# Designing an antibody against a helix-turn-helix protein

The target is a helix-turn-helix protein, or possibly one domain of it.

Target sequence: MPDVNLPAYPLLEQILKLKGFSLQPMYSNREVAEIFGVSIRAIQDRIKRGGLTPRNLPGRARFLPLDLEQFLANSLKTIR

Starting antibody Fv: VH: EVQLVQSGAEVKKPGASVKVSCKASGYTFTYDEMHWVRQAPGQGLEWMGRINANSGNTNYAQKFQGRVTMTRDTSISTAYMELSRLRSDDTAVYYCARGWTGYWGQGTLVTVSS VL: QSVLTQPPSVSEAPRQRVTISCSGSSSSSLINLLHWYQQLPGKAPKLLIYYAILRPAGVSDRFSGSKSGTSASLAISGLQSEDEADYYCAAADYSRLRVVFGGGTKLTVL

The two are predicted to dock like this:
């Protein structure tokens, strides 16, 4: 069995590549909205409902890449 | 191709410390996390902690807090795990694993005996 | 204090299908970042399934993952003698920056 070589954040990095964005160490609500192609209000609604959990980070940053990856992984559908 | 090559087997006495190295190649070392997992003979896998290779930030399992130190040297793409005040039940194979999904090194046997 | 529970052992005849369960706490979010590893005797673990359901390139399609509620399952079809190994589930908890391993399951091919 060959060894698996996955990038650090496979789901997030796929989206970033398609949109021509670089991986960043931290993200603001506005940046997450841009990456996911949704309004800032949609991001705020997900925070309110607990789908995204913001962190205490410098400036306007609220999320690490792994937080976005977890959100994307939680969105994978289970057929059944 | 991703490779994680660990330092060789060690024999230690109780009370000593051990420092295991894990040299990474085949990916950008600072883009990912490094995890350390051990396995005592005949036992399951036990997560010890992680280090962010870029920032150097660490999180350790509660069981090892105060005895384990994880570091890295970005200039040589190498992660380190040091375990102090060794006791016989620290005898295990110690693995480094790349990222949260894990690509594993070959393991390092650490034997602690008096 | 998350715990992942696996059966200690499973067995099945060659060419048949076996499933290995991994049951978590009441938090279903942990199983979304759940991975399956195969550990052959004397070897390091190898990734089979990530995020409960995704199969990496290079892993045989005889291996598949599924999830429901707070549980995940690894299925192995067309069992071969080389599938005899220990199988571990592990869940990443990105909010706490921690990993939890299941206790492991020994697969015997009869």
């Amino acid at each position: 069995m060959p060894d698996v070589n996955l990038p650090a954040y496979p789901l997030l990095e796929q989206i970033l590549k398609l949109k021509g964005f670089s991986l960043q160490p931290m993200y603001s609500n506005r940046e997450v909205a841009e990456i996911f192609g949704v309004s800032i209000r949609a991001i705020q609604d997900r925070i309110k409902r607990g789908g995204l959990t913001p962190r205490n980070l410098p400036g306007r940053a609220r999320f690490l890449p792994l937080d976005l990856e977890q959100f994307l992984a939680n969105s994978l559908k289970t057929i059944r | 191709e991703v490779q994680l090559v660990q330092s060789g087997a060690e024999v230690k006495k109780p009370g000593a410390s051990v420092k295991v190295s894990c040299k990474a190649s085949g990916y950008t070392f600072t883009y990912d996390e490094m995890h350390w997992v051990r396995q005592a003979p005949g036992q399951g896998l036990e997560w010890m902690g992680r280090i962010n290779a870029n920032s150097g930030n660490t999180n350790y399992a509660q069981k090892f807090q105060g005895r384990v130190t994880m570091t890295r040297d970005t200039s040589i793409s190498t992660a380190y795990m040091e375990l102090s005040r060794l006791r016989s039940d620290d005898t295990a194979v110690y693995y480094c694993a790349r990222g949260w999904t894990g690509y594993w090194g070959q393991g390092t046997l650490v034997t602690v005996s008096s | 204090q998350s715990v992942l529970t696996q059966p200690p052992s499973v067995s099945e005849a060659p060419r048949q299908r076996v499933t290995i369960s991994c049951s978590g706490s009441s938090s279903s979010s942990l199983i979304n970042l759940l991975h399956w590893y195969q550990q052959l005797p004397g070897k390091a673990p190898k990734l089979l399934i990530y995020y409960a359901i995704l199969r990496p390139a290079g892993v045989s399609d005889r291996f598949s993952g599924s999830k429901s509620g707070t549980s995940a399952s690894l299925a192995i079809s067309g069992l071969q003698s080389e599938d005899e190994a220990d199988y571990y589930c592990a869940a990443a908890d990105y909010s706490r920056l921690r990993v939890v391993f299941g206790g492991g399951t020994k697969l015997t091919v009869l």

The starting site combines the target's extended N-terminal segment, around Leu6, with a helix carrying Leu66, Glu69, Gln70 and Asn74. Binder residues are marked VH or VL and numbered sequentially along each chain, rather than by an antibody scheme; all others belong to the target.

Every structure and outcome here is computed, not measured, and real binding may differ. Each variant is made from and compared with the working design, the best so far.

## VL Asn32Thr and Tyr51Glu

Problem: Are these replacements expected to increase affinity?

Solution: No; a large decrease is expected. Originally, VL Asn32 hydrogen-bonds to Asn74, while VL Tyr51 lies against Leu11, Ala73 and Leu76 and hydrogen-bonds to Glu69. The variant has no reliable pose. Glutamate plausibly suits neither that greasy patch nor its acidic neighbour.

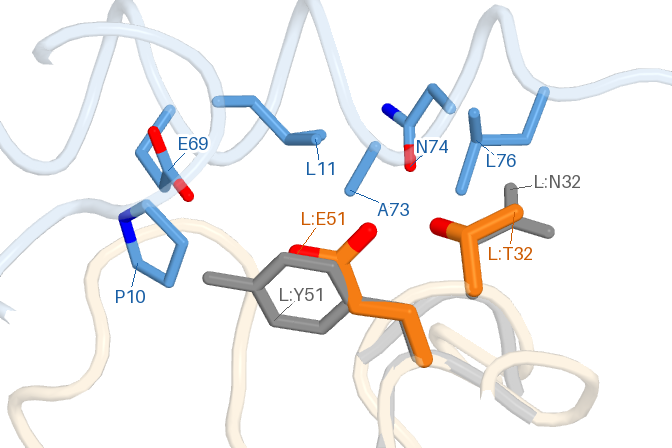
VL Tyr51Glu and Asn32Thr on the earlier pose near Leu11, Glu69 and Asn74, with old side chains gray, new ones orange and target residues blue. Throughout, dashed lines are the polar contacts of just the one model drawn; the text follows the consensus of the predictions, so the two can differ.

## VL Leu33Thr and Pro56Val

Problem: Should this variant bind worse than the working design?

Solution: No, it should bind about the same. VL Thr33 only grazes Gln70, where leucine packed, and VL Val56 keeps proline's contact with Val4. Framework contacts with Met1 and Asp3 disappear, suggesting that they contribute little. The starting design stays.

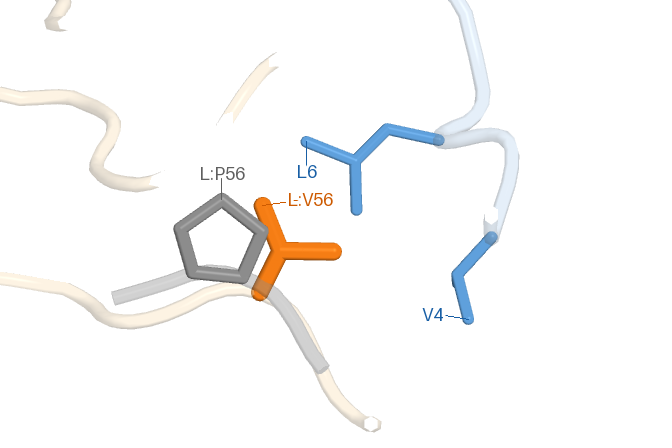
VL Pro56Val beside Val4 and Leu6.

## VL Asn32Arg and Tyr51Phe

Problem: Is this pair deleterious to binding?

Solution: Yes, it is predicted to be strongly deleterious, and no dependable pose emerges. Phenylalanine lacks the hydroxyl for bonding to Glu69, and arginine is much longer than the asparagine that met Asn74. Either could be responsible.

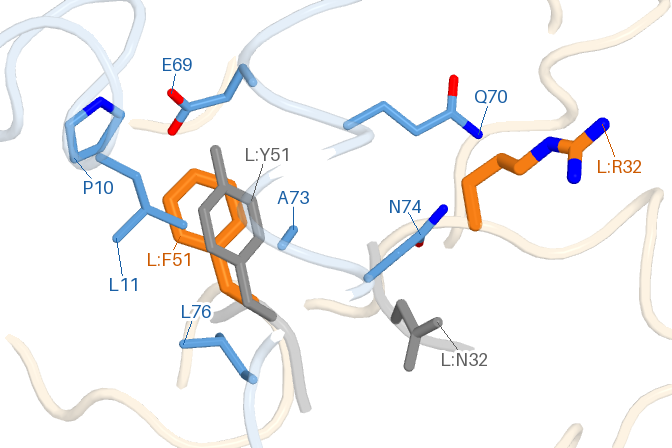
VL Tyr51Phe and Asn32Arg on the earlier pose near Glu69 and Asn74.

## VH Thr101Phe and VL Asn32Gln

Problem: Do these replacements make the binder stickier?

Solution: No, it is modelled as far less sticky, with an uncertain pose. Glutamine may overreach Asn74, or phenylalanine may crowd Leu6, which VH Thr101 only brushed.

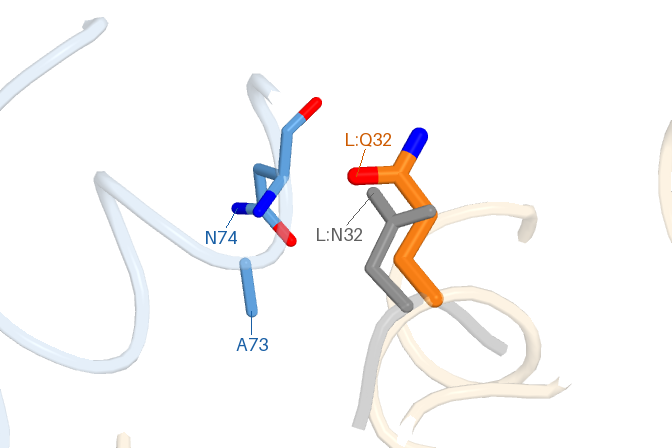
VL Asn32Gln beside Ala73 and Asn74.

## VH Tyr31His, VL Leu33Tyr and VL Tyr51Leu

Problem: Estimate whether this variant improves, impairs or maintains binding.

Solution: It is predicted to impair binding severely and cannot be placed reliably. VH Tyr31 had little contact to lose. Leucine at VL 51 cannot hydrogen-bond to Glu69, and tyrosine at VL 33 adds bulk beside Gln70, but their effects cannot be separated.

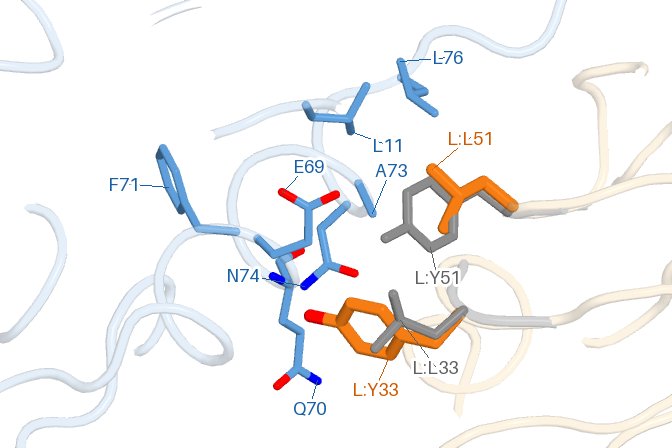
VL Tyr51Leu and Leu33Tyr on the earlier pose near Glu69, Gln70 and Ala73.

## VL Leu54Ser and Tyr94Ile

Problem: Is this a gain-of-affinity pair?

Solution: No, computed affinity falls sharply, with no trustworthy pose. VL Leu54 covered Leu76, while VL Tyr94 rested on Leu66, Glu69 and Gln70 and bonded to Arg55 through its backbone. Serine offers less nonpolar surface, and branched isoleucine may distort the loop.

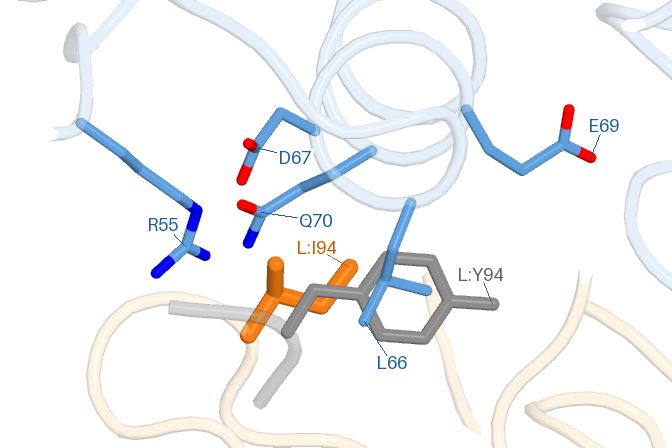
VL Tyr94Ile near Arg55, Leu66 and Gln70.

## VH Tyr31Leu and VL Ser95Asn

Problem: Are these replacements expected to increase affinity?

Solution: Yes, an increase is expected. VH Tyr31 skimmed Ala8 and Tyr9, whereas leucine settles against Leu23, Gln24 and Pro25, a largely nonpolar surface. VL Asn95 hydrogen-bonds to Gln70, which the shorter serine hardly reached. VH Asn54 also meets Pro25. Both replacements enter the working design.

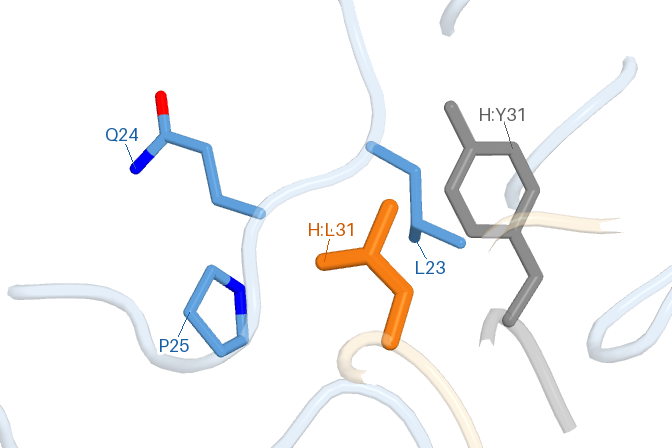
VH Tyr31Leu beside Leu23, Gln24 and Pro25.

## VL Leu33Gly, Ile53Lys and Tyr94Phe

Problem: Should this variant bind worse than the working design?

Solution: Yes, it should bind far worse, and its pose is unresolved. Glycine removes the side chain touching Gln70, lysine brings positive charge near Lys77, and phenylalanine drops a hydroxyl from the ring lying on Leu66 and Gln70. No single cause is established.

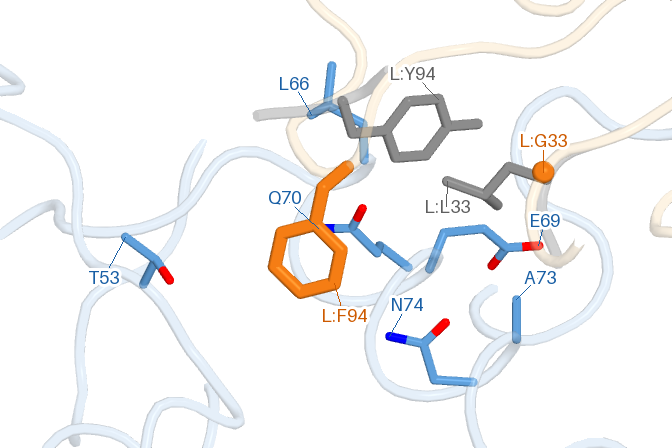
VL Tyr94Phe and Leu33Gly on the earlier pose near Leu66 and Gln70.

## VH Asn54Tyr and VL Ala92Leu

Problem: Is this pair deleterious to binding?

Solution: No; it is predicted to be advantageous. VH Tyr54 extends asparagine's contact with Pro25 to Met26, and VL Leu92 reaches Leu66, where alanine had no steady contact. VL Tyr94 trades its bond to Arg55 for one to Asp67. The added nonpolar packing apparently outweighs the loss of VH contacts with Leu6 and Leu66. Both replacements are carried forward.

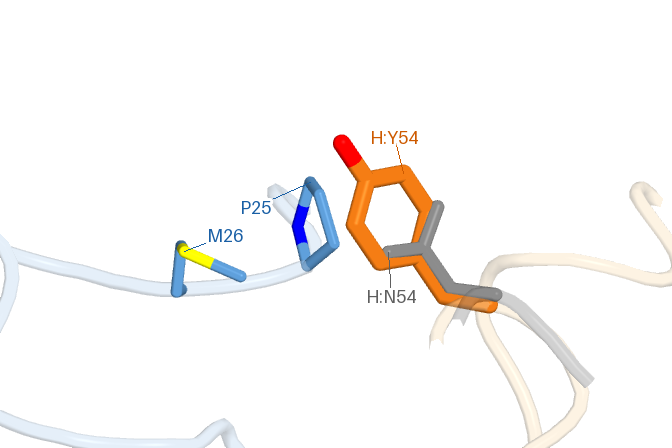
VH Asn54Tyr beside Pro25 and Met26.

## VH Tyr103Asp and VL Leu97Arg

Problem: Do these replacements make the binder stickier?

Solution: No, it is modelled as less sticky. VH position 103 loses its packing on Asp3, and the salt bridge from VL Lys46 to Asp3 goes too. VL Arg97, replacing a lightly touching leucine, sits close to Arg55. Like-charge repulsion may contribute at both sites.

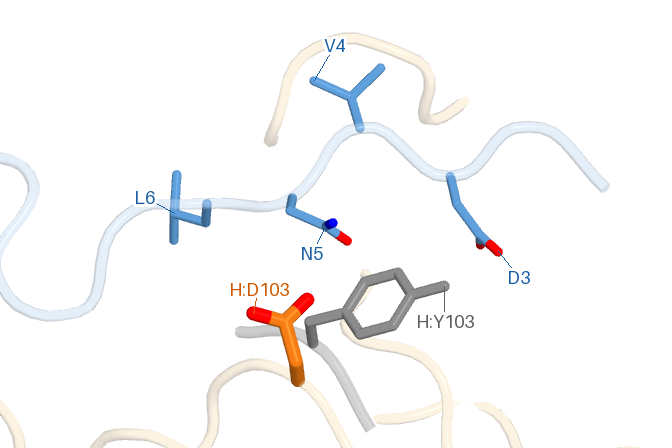
VH Tyr103Asp near Asp3, Asn5 and Leu6.

## VH Asp32Ser, VH Gly102Phe and VL Tyr94Gly

Problem: Estimate whether this variant improves, impairs or maintains binding.

Solution: It likely improves binding. VH Ser32 loosens contact with Ala8 but removes a negative charge near Glu13. VL Gly94 gives up tyrosine's packing and Asp67 bond, and its backbone bonds to Arg55 and Gln70. VH Phe102 makes no lasting target contact.

Elsewhere, VH Arg98 bonds to the Leu6 backbone and VH Trp100 packs on Tyr9 and Leu66, suggesting that the loops seat better. All three replacements join the working design.

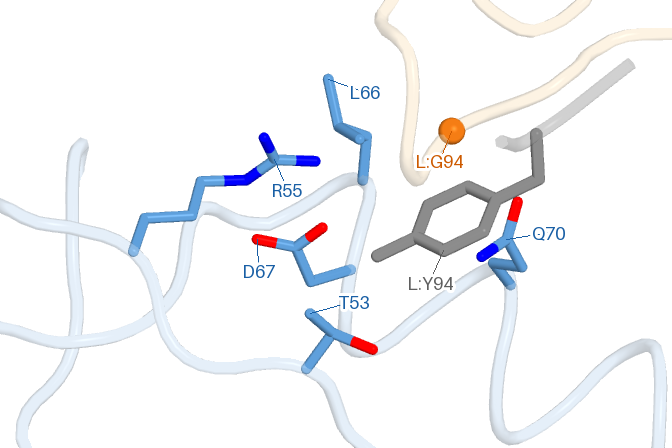
VL Tyr94Gly near Arg55, Asp67 and Gln70.

## VL Leu33Tyr, Gly94Phe and Asn95Ser

Problem: Is this a gain-of-affinity combination?

Solution: No, predicted affinity drops greatly. VL Tyr33 adds hydrogen bonds to Gln70 and Asn74, but positions 94 and 95 both lose theirs to Gln70. VH Thr101 also loses its bond to the Pro7 backbone. New contacts at one position need not compensate for losses around it.

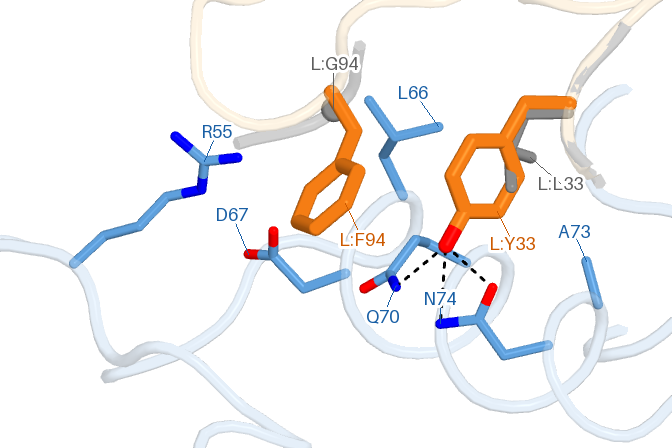
VL Leu33Tyr and Gly94Phe near Arg55, Gln70 and Asn74.

## VL Leu54Ile and Leu97Asn

Problem: Are these replacements expected to increase affinity?

Solution: No; a large decrease is expected. Either residue at VL 54 merely brushes Leu76. However, polar VL Asn97 abandons leucine's packing on Arg55 and Leu66, making it the likelier cause. Hydrogen bonds to Gln70 and Asn74 also vanish, as does VH Trp100's contact with Tyr9.

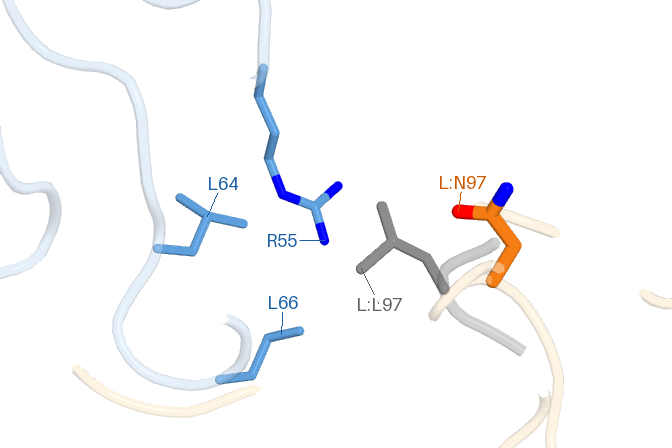
VL Leu97Asn near Arg55, Leu64 and Leu66.

## VL Leu33Phe, Tyr51Gly and Pro56Val

Problem: Should this variant bind worse than the working design?

Solution: Yes, it should bind much worse. The binder adopts a different pose, with VL Phe33 on Lys17 and Leu18 instead of Gln70, and VL Val56 off the target. Removing the ring that spanned Leu11, Glu69 and Ala73 probably releases an anchor.

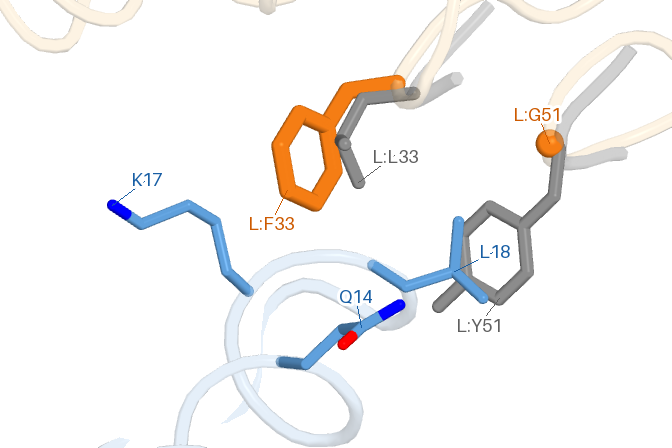
VL Tyr51Gly and Leu33Phe near Lys17 and Leu18, with the old binder laid onto the new pose.

## VH Leu31Val, VL Leu33Phe and VL Asp93Asn

Problem: Is this combination deleterious to binding?

Solution: Yes, it is predicted to be deleterious. VH Val31 retains leucine's partners, VL Phe33 adds Ala73 to its Gln70 contact, and VL position 93 still only grazes Gln70. The contacts do not explain the decline.

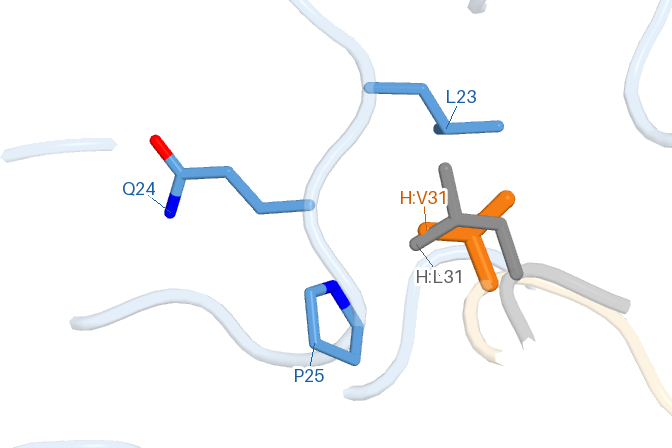
VH Leu31Val beside Leu23, Gln24 and Pro25.

## VH Leu31Ile, Thr101Ser and Tyr103Leu

Problem: Do these replacements make the binder stickier?

Solution: No, it is modelled as less sticky. VH Ile31 gains a backbone bond to Tyr9 but leaves Gln24 and Pro25. VH Ser101 keeps Leu6 while losing Pro10 and the Pro7 bond, and VH Leu103 lets go of Asp3. Thinner packing plausibly accounts for the result.

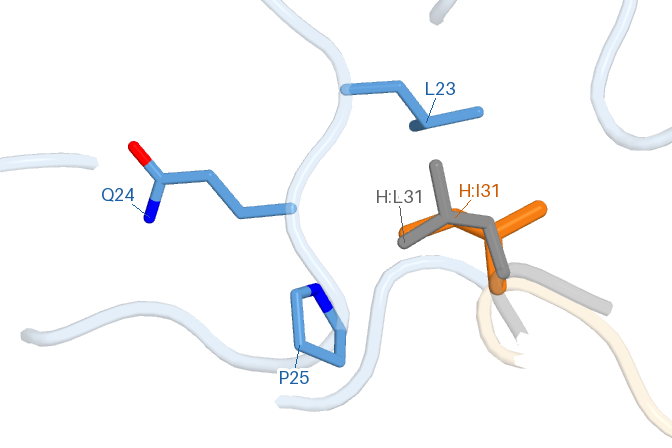
VH Leu31Ile near Leu23, Gln24 and Pro25.

## What the target wants

The best design carries VH Tyr31Leu, Asp32Ser, Asn54Tyr and Gly102Phe, with VL Ala92Leu, Tyr94Gly and Ser95Asn. It is predicted to bind far better than the start, with a confidently modelled interface.

Final sequence: VH: EVQLVQSGAEVKKPGASVKVSCKASGYTFTLSEMHWVRQAPGQGLEWMGRINAYSGNTNYAQKFQGRVTMTRDTSISTAYMELSRLRSDDTAVYYCARGWTFYWGQGTLVTVSS VL: QSVLTQPPSVSEAPRQRVTISCSGSSSSSLINLLHWYQQLPGKAPKLLIYYAILRPAGVSDRFSGSKSGTSASLAISGLQSEDEADYYCAALDGNRLRVVFGGGTKLTVL

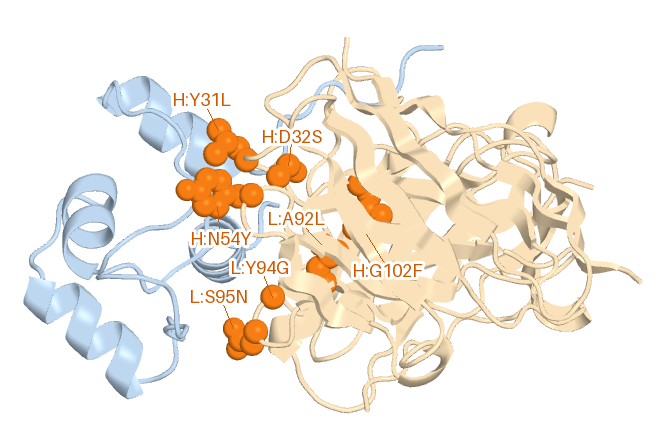
The final complex, with the target pale blue, the binder pale orange and side chains that differ from the start as orange spheres.

Because replacements always come in groups, individual preferences are inferences. Along the helix, the predictions favor VL Tyr51, whose ring and hydroxyl suit Leu11, Ala73 and Glu69, and short amides at VL 32 and 95 for Asn74 and Gln70. They also favor glycine at VL 94, bonding through its backbone, and leucine at VL 97 against Arg55 and Leu66.

On the loops, they favor VH Leu31 and Tyr54 over the stretch from Leu23 to Met26. VH Arg98, Trp100, Thr101 and Tyr103 and VL Tyr50 hold the N-terminal segment through packing and bonds to its backbone.

The predictions disfavor replacing VL Asn32 or Tyr51, putting an aromatic ring or glycine at VL 33, and placing positive charge near Arg55 or negative charge near Asp3 and Glu13.